An antibody Fv against a Paraburkholderia cytoplasmic protein

How can an antibody grip a surface where charged side chains lie beside prolines and small nonpolar groups? Covering nonpolar atoms is usually favorable, whereas a charge taken out of water needs a partner. Our target, a cytoplasmic protein from Paraburkholderia or possibly one domain of it, poses this problem across a helix and its surrounding loops.

Target sequence: MSDENYDVDAAVTHLNAHAHADSNGRCAAYVRQALAAGGIVIPQGPAVNYAKNYGPVLREHGFIEVSASELITPRKGDTAVIQPYPGGNVAGHITMYNGQRWVSDFRQNDMWGGPGYRQNKPAYKVYRWQGAQ

Starting Fv: VH: EVQLQESGPSLVKPSQTLSLTCSVTGDSITRRSWSWIRKFPGNKLEYMGYIAPNGYTDYHPSLKSRISITRDTSKNQHYLQLSSVTTEDTATYYCANRRMTYWGEGTLVTVSA VL: DIVLTQSPATLSVTPGDSVSLSCRASQSVIGFLHWYQQKSHESPRLLIKYSTILLSGIPSRFSGSGSGTDFTLSINSVETEDFGMYFCQQRESSPYTFGGGTKLEIK

Predicted starting complex, target first:
């Protein structure tokens, strides 16, 4: 099986179809299932229990960190990994851009998703798949 | 079954460029990232870098000024070039996929005057 | 760079013994730690990914455990085909690094 055959459109379609209007606290599970629909299967376990830890595994599956200049215009499939902030959920957050908006377990108004992240703006990285086209 | 095979000179003189080829069978190289790893005398392994399907490369910082990983999709091959070699570059060189689930057989390159 | 320290450097055993090989990271790699076997005159072979996940085709006598900085590869009832070098590798952060290896040899 090819390690780098990712169908971004399939991933986004899956995420769009399953996301809710409001968060249910399961952002990592929803994004992981979207990745799987696109052909990237990430094993469950200690490495990926929490959204905040997804960076290294995304890099192994053909994603790279997007530079600040490239973040001006997000692209479909861009995946943000957001660290926790003091007083917030220890798991952090993960969300994928569908071409129009950021989506996780719910349809978000911006990358931050909610007022806690938006006010605190904790450290984050955005990852972009590097496949041919 | 995906198979990888390294080829190239086994002896290179100091200051020359080491050039190796990885030939891939059983899959197209255009859909994968491809890596090079080397093993020094004394069993020390070093991840050298990779090339992604869109041509992006990422290299070990200590090698960045001397390394080039390229590919030729028409030949289903990818390449390692390491310039300005010294005897400290003597190692067995392996090609692999990015997650290192497939490895070539390895080729020993000796750098000696 | 994240340094991985493997111990012991050499482990001499009789077939049938059960063994544990240690890998310690200089800082947390969470669970992004992988184990390879390399027999004489062969290429490395991935045995365990993400600390605990056994690859398809690897015998069930192999297992892995640990998270953070301390990791263990265990072989229950060593067989003659298991002798060789074992390396750990972290892929949490660049540059990816390998441990110095443990040689498993016949007593």

All structures and effects on binding here come from computation, not experiment. Residues are numbered sequentially along each chain rather than by an antibody convention. Antibody residues are marked heavy-chain or light-chain; all others are the target's. Each design is made from, and compared with, the best so far, called the template.

1. What happens when light-chain arginine 91 to histidine is combined with light-chain tyrosine 96 to leucine, both in CDR-L3? Result: Predicted binding is much weaker. In the template, light-chain Arg91 forms a salt bridge with Glu60 on the target's helix, which light-chain Tyr96 only grazes. The mutant cannot be placed with confidence. Histidine is shorter and mostly neutral, so losing the charge pair is a plausible cause, though the two mutations cannot be separated.

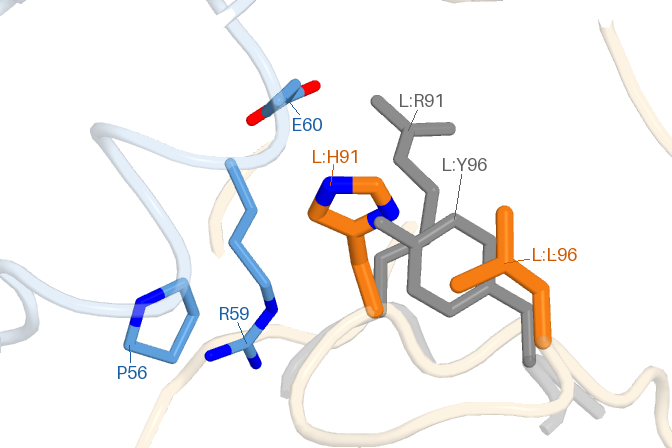
Light-chain arginine 91 to histidine and tyrosine 96 to leucine near Pro56, Arg59 and Glu60, with old side chains gray, new ones orange and target residues blue. In every panel, a dashed line is a polar contact in that particular model; the discussion ignores those that don't recur across predictions.

2. What does heavy-chain arginine 99 to leucine do in CDR-H3? Result: This mutation is predicted to diminish binding sharply. The arginine pairs with Asp3, hydrogen-bonds to the backbones of Asp3 and Glu60, and lies against His61. No reliable complex emerges with leucine, whose side chain has neither charge nor hydrogen-bond donors. This acidic spot appears to need them.

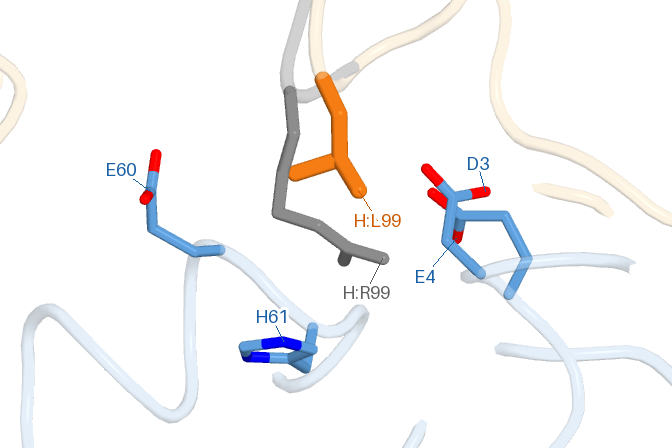
Heavy-chain arginine 99 to leucine, with Asp3, Glu4, Glu60 and His61.

3. How does a design fare with heavy-chain serine 33 to glutamate in CDR-H1 and light-chain serine 93 to leucine in CDR-L3? Result: Predicted binding falls steeply. Heavy-chain Ser33 just reaches Glu4, and light-chain Ser93 brushes Arg59; the mutant's position is uncertain. A new carboxylate near Glu4 may be repelled, but the leucine could also be responsible.

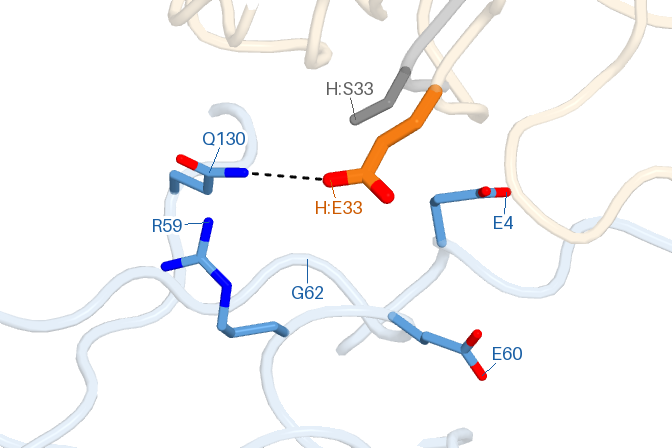
Heavy-chain serine 33 to glutamate, with Glu4, Arg59, Glu60, Gly62 and Gln130.

4. What follows from light-chain threonine 52 to isoleucine in CDR-L2? Result: Predicted binding is stronger. Threonine makes no consistent contact, whereas isoleucine rests against Pro46 in a target loop. A proline ring offers a hydrocarbon surface, and covering it with a nonpolar side chain probably explains the gain. This design becomes the template.

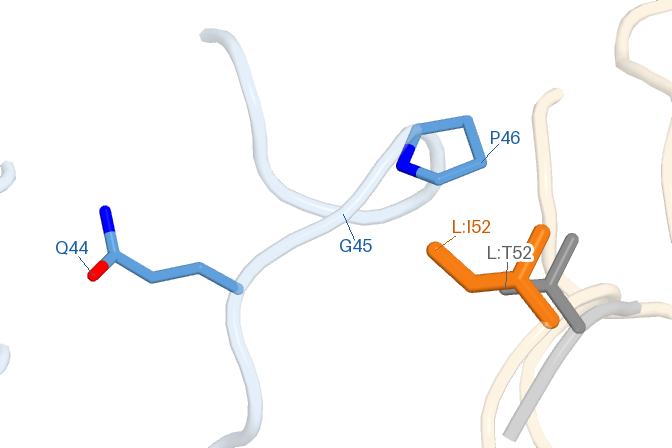
Light-chain threonine 52 to isoleucine, with Gln44, Gly45 and Pro46.

5. What about heavy-chain arginine 31 to lysine in CDR-H1 together with light-chain glycine 31 to arginine in CDR-L1? Result: The pair is predicted to diminish binding greatly. In the template, heavy-chain Arg31 skims Ser2, Glu4 and Asn5, while light-chain Gly31 lightly meets Pro46 and Ala47. The mutant yields no trustworthy arrangement. Lysine keeps the charge, whereas arginine in place of glycine might crowd the Pro46 loop, but neither mutation is tested alone.

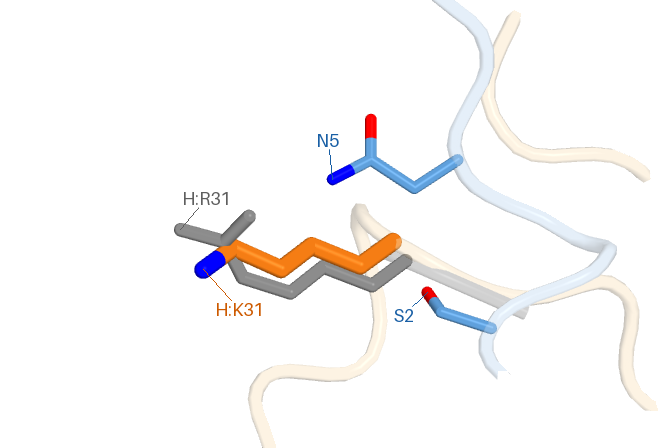
Heavy-chain arginine 31 to lysine, with Ser2 and Asn5.

6. What is the effect of light-chain serine 93 to proline? Result: Predicted binding is far weaker. The serine makes only glancing contact with Arg59, too little to explain why the proline design cannot be confidently positioned. Proline restricts the backbone and removes its amide hydrogen, so it may disturb the shape of CDR-L3, which also carries light-chain Arg91.

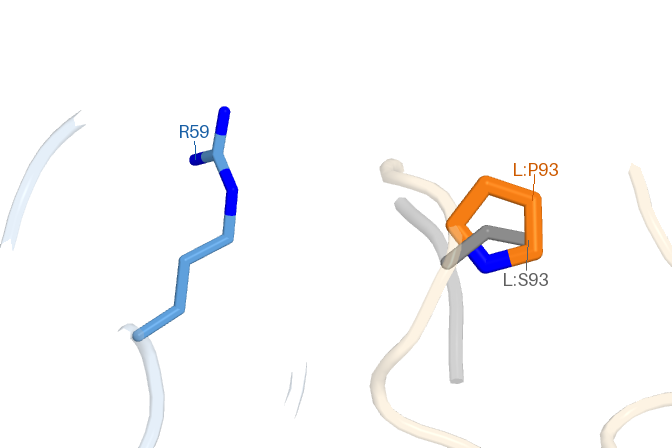
Light-chain serine 93 to proline, with Arg59.

7. Where do heavy-chain arginine 31 to serine and heavy-chain serine 33 to asparagine lead together? Result: Predicted binding is weaker. Heavy-chain Ser31 makes a backbone hydrogen bond to Ser2, where arginine had only fleeting contacts. However, heavy-chain Ser33, which in the current template hydrogen-bonds to Glu4 through both side chain and backbone, gives way to an asparagine that merely grazes Glu4 and Gly62. That loss may outweigh the new bond, although removing the arginine could matter too.

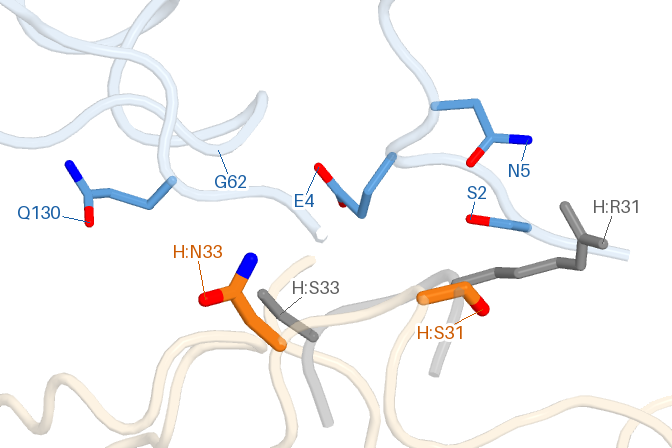
Heavy-chain arginine 31 to serine and serine 33 to asparagine, with Ser2, Glu4, Asn5, Gly62 and Gln130.

8. What comes of light-chain isoleucine 30 to valine in CDR-L1? Result: Predicted binding is about the same. Both branched side chains lie against Ala47 and Asn53, so isoleucine's extra carbon seems to add little. The template keeps isoleucine.

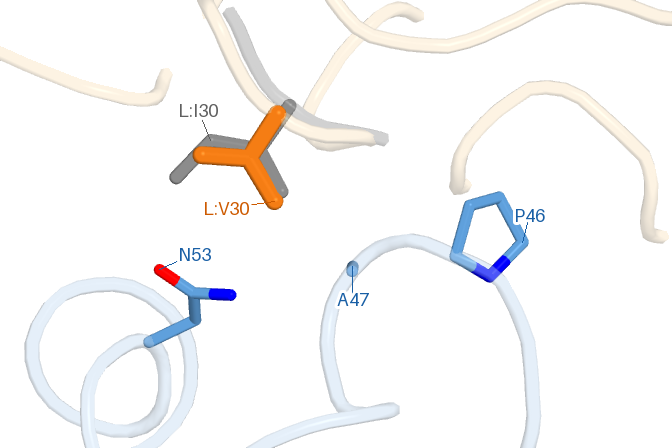
Light-chain isoleucine 30 to valine, with Pro46, Ala47 and Asn53.

9. How does the interface respond to light-chain tyrosine 50 to glutamate in CDR-L2? Result: A large loss of binding is predicted. The tyrosine serves both kinds of chemistry, covering Pro43 and Val57 while hydrogen-bonding to Glu60. With glutamate, no dependable complex is modelled. It probably fails on both fronts, removing the ring and bringing a negative charge toward Glu60.

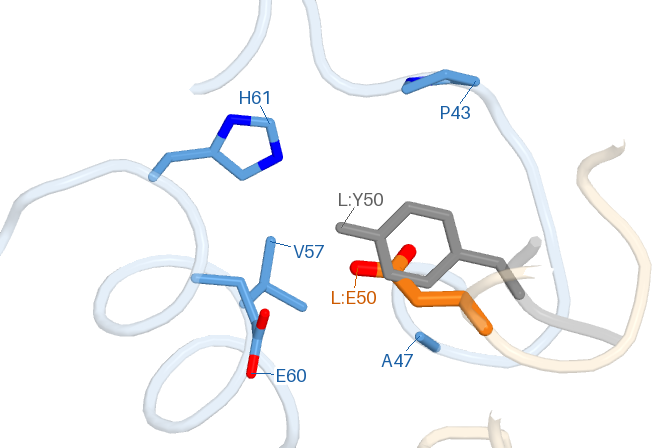
Light-chain tyrosine 50 to glutamate, with Pro43, Ala47, Val57, Glu60 and His61.

10. What does light-chain phenylalanine 32 to tyrosine do in CDR-L1? Result: It is predicted to boost binding. The ring stays against Ala47, Pro56 and Val57, and the tyrosine adds hydrogen bonds to the backbones of Asn53 and Val57. Light-chain Tyr50 also gains contact with Ala47. The likely advantage is a hydroxyl that finds polar partners without sacrificing the ring's fit. This design, which also carries light-chain Ile52, is the new template.

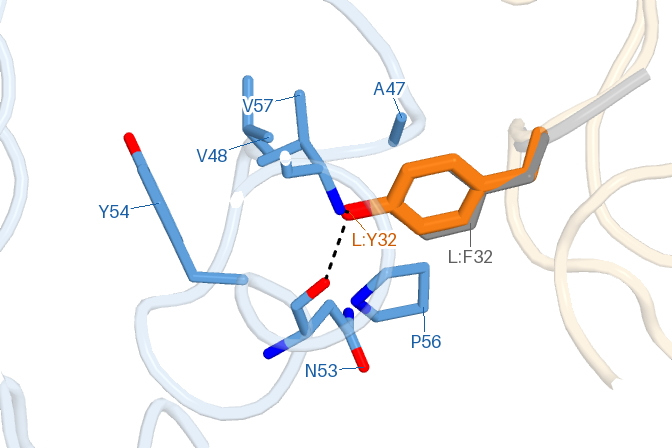
Light-chain phenylalanine 32 to tyrosine, with Ala47, Asn53, Pro56 and Val57.

11. What happens with heavy-chain proline 53 to leucine in CDR-H2? Result: Predicted binding is essentially unchanged. Proline touches Glu4, Gly131 and Ala132. Leucine keeps Glu4 but trades the others for Gln130, to which its backbone hydrogen-bonds, and heavy-chain Arg99 gains a salt bridge with Asp3 relative to the template's model. Gains and losses apparently balance, and proline stays.

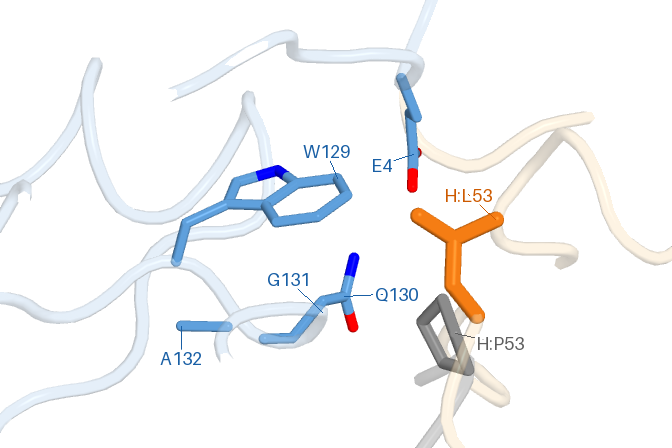
Heavy-chain proline 53 to leucine, with Glu4, Gln130, Gly131 and Ala132.

12. How does light-chain serine 93 to aspartate fare? Result: Predicted binding weakens. Neither residue holds a steady contact with the target here, so local contacts do not explain the outcome. Elsewhere, heavy-chain Ser33 loses its backbone hydrogen bond to Glu4. As with proline at this position, the effect may be indirect.

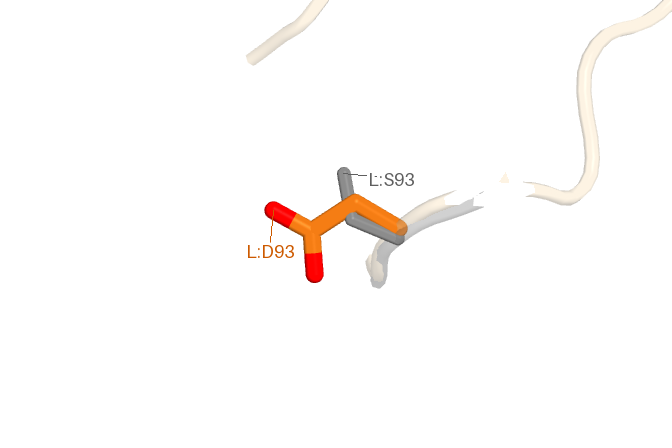
Light-chain serine 93 to aspartate, with no target residue close enough to be drawn.

13. What follows from heavy-chain serine 33 to tyrosine? Result: The mutation is predicted to diminish binding. Tyrosine reaches Gly62 and hydrogen-bonds to its backbone, but serine's bonds to Glu4 disappear. Heavy-chain Arg98 also loses its close fit against Glu60, although heavy-chain Arg99 gains the Asp3 salt bridge. Together with the glutamate and asparagine designs, this suggests that a small side chain suits the space beside Glu4.

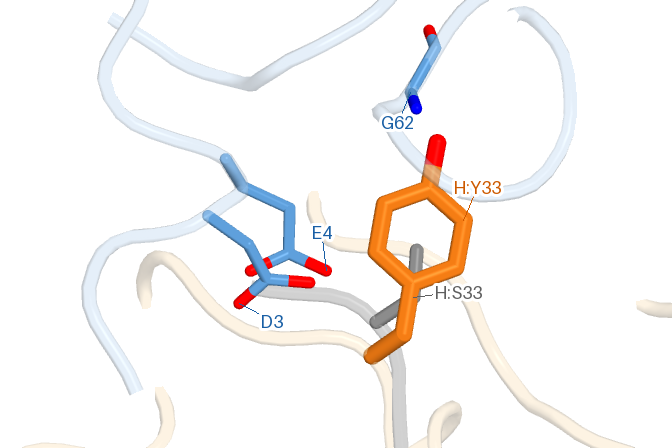
Heavy-chain serine 33 to tyrosine, with Asp3, Glu4 and Gly62.

14. What is the effect of heavy-chain arginine 98 to leucine in CDR-H3? Result: Predicted binding is stronger. The arginine hydrogen-bonds to the Arg59 backbone and lies along Glu60 without forming a salt bridge. Leucine keeps only the Glu60 contact. Heavy-chain Arg99 gains the Asp3 salt bridge, while heavy-chain Ser33 loses its backbone bond to Glu4. Since that bridge also appears in designs that do not improve, a likelier explanation is that leucine avoids the cost of burying an unpaired charge. The leucine joins the template.

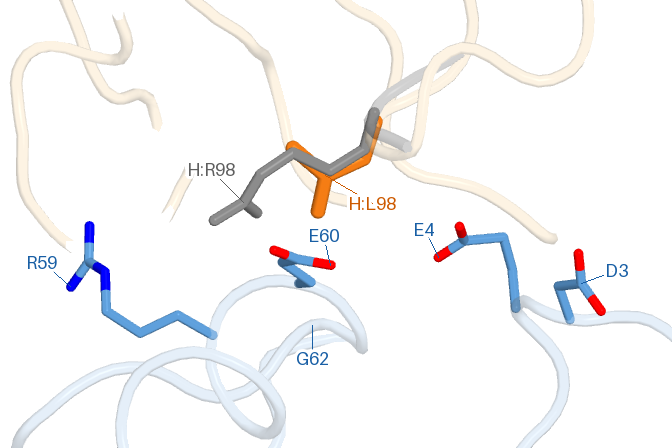
Heavy-chain arginine 98 to leucine, with Asp3, Glu4, Arg59, Glu60 and Gly62.

15. What comes of heavy-chain arginine 31 to aspartate? Result: Predicted binding is weaker. In this template the arginine hydrogen-bonds to Ser2; aspartate loses that bond and touches Ala132 instead. A negative charge may be unwelcome near the target's acidic N-terminus. Charge need not be the whole story, since the designs containing lysine or serine here also lose ground, albeit alongside other mutations.

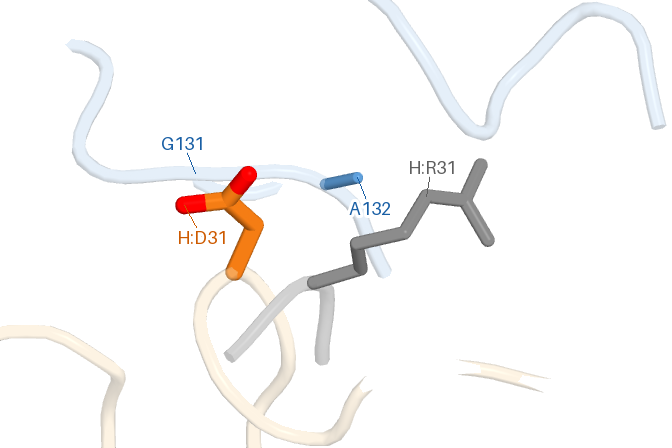
Heavy-chain arginine 31 to aspartate, with Gly131 and Ala132 and the old antibody laid onto the new pose.

16. What happens when heavy-chain alanine 52 to leucine in CDR-H2 accompanies light-chain isoleucine 53 to threonine in CDR-L2? Result: Together they are predicted to boost binding. Heavy-chain Leu52 reaches Gly62 and Gln130, where alanine has no lasting contact, and light-chain Thr53 retains isoleucine's contact with Pro43. Heavy-chain Arg99 loses a salt bridge with Glu4. Filling a gap with leucine is a plausible source of the gain, but neither mutation can be credited alone. Both enter the template.

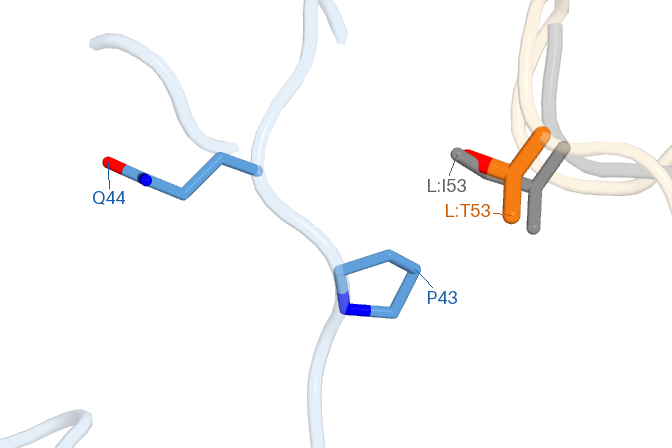
Light-chain isoleucine 53 to threonine, with Pro43 and Gln44.

That last template is the best design overall, with a confidently modelled interface and much stronger predicted binding than the starting Fv. It carries heavy-chain Leu52 and Leu98 and light-chain Tyr32, Ile52 and Thr53.

Final Fv: VH: EVQLQESGPSLVKPSQTLSLTCSVTGDSITRRSWSWIRKFPGNKLEYMGYILPNGYTDYHPSLKSRISITRDTSKNQHYLQLSSVTTEDTATYYCANLRMTYWGEGTLVTVSA VL: DIVLTQSPATLSVTPGDSVSLSCRASQSVIGYLHWYQQKSHESPRLLIKYSITLLSGIPSRFSGSGSGTDFTLSINSVETEDFGMYFCQQRESSPYTFGGGTKLEIK

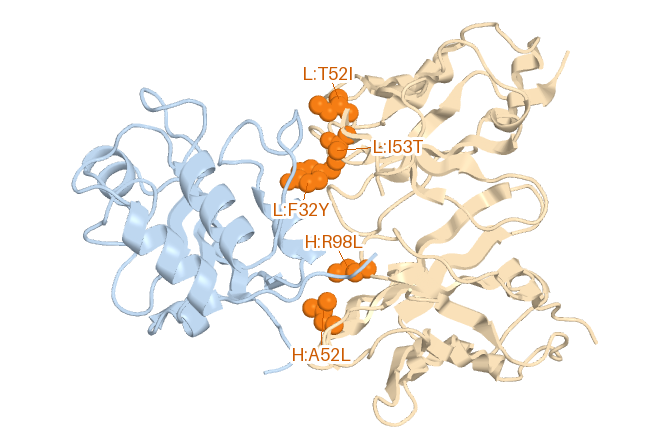
The whole final complex, with the target pale blue, the antibody pale orange and side chains that differ from the start as orange spheres.

So what does this target want? The predictions favor positive charge where it has a definite partner: heavy-chain Arg99 at Asp3 and, on less direct evidence, light-chain Arg91 at Glu60. At heavy-chain position 98, where arginine finds no salt bridge, they prefer leucine.

Over Pro43, Ala47, Pro56 and Val57, they favor light-chain Tyr32 and Tyr50, whose rings cover nonpolar surface while their hydroxyls can hydrogen-bond. Aliphatic side chains suit light-chain position 52, against Pro46, and probably heavy-chain position 52, against Gly62 and Gln130. There is latitude for valine at light-chain position 30 and leucine at heavy-chain position 53.

The predictions argue against acidic residues at light-chain position 50 and heavy-chain position 31, against enlarging heavy-chain Ser33, and against replacing light-chain Ser93, even though it scarcely meets the target.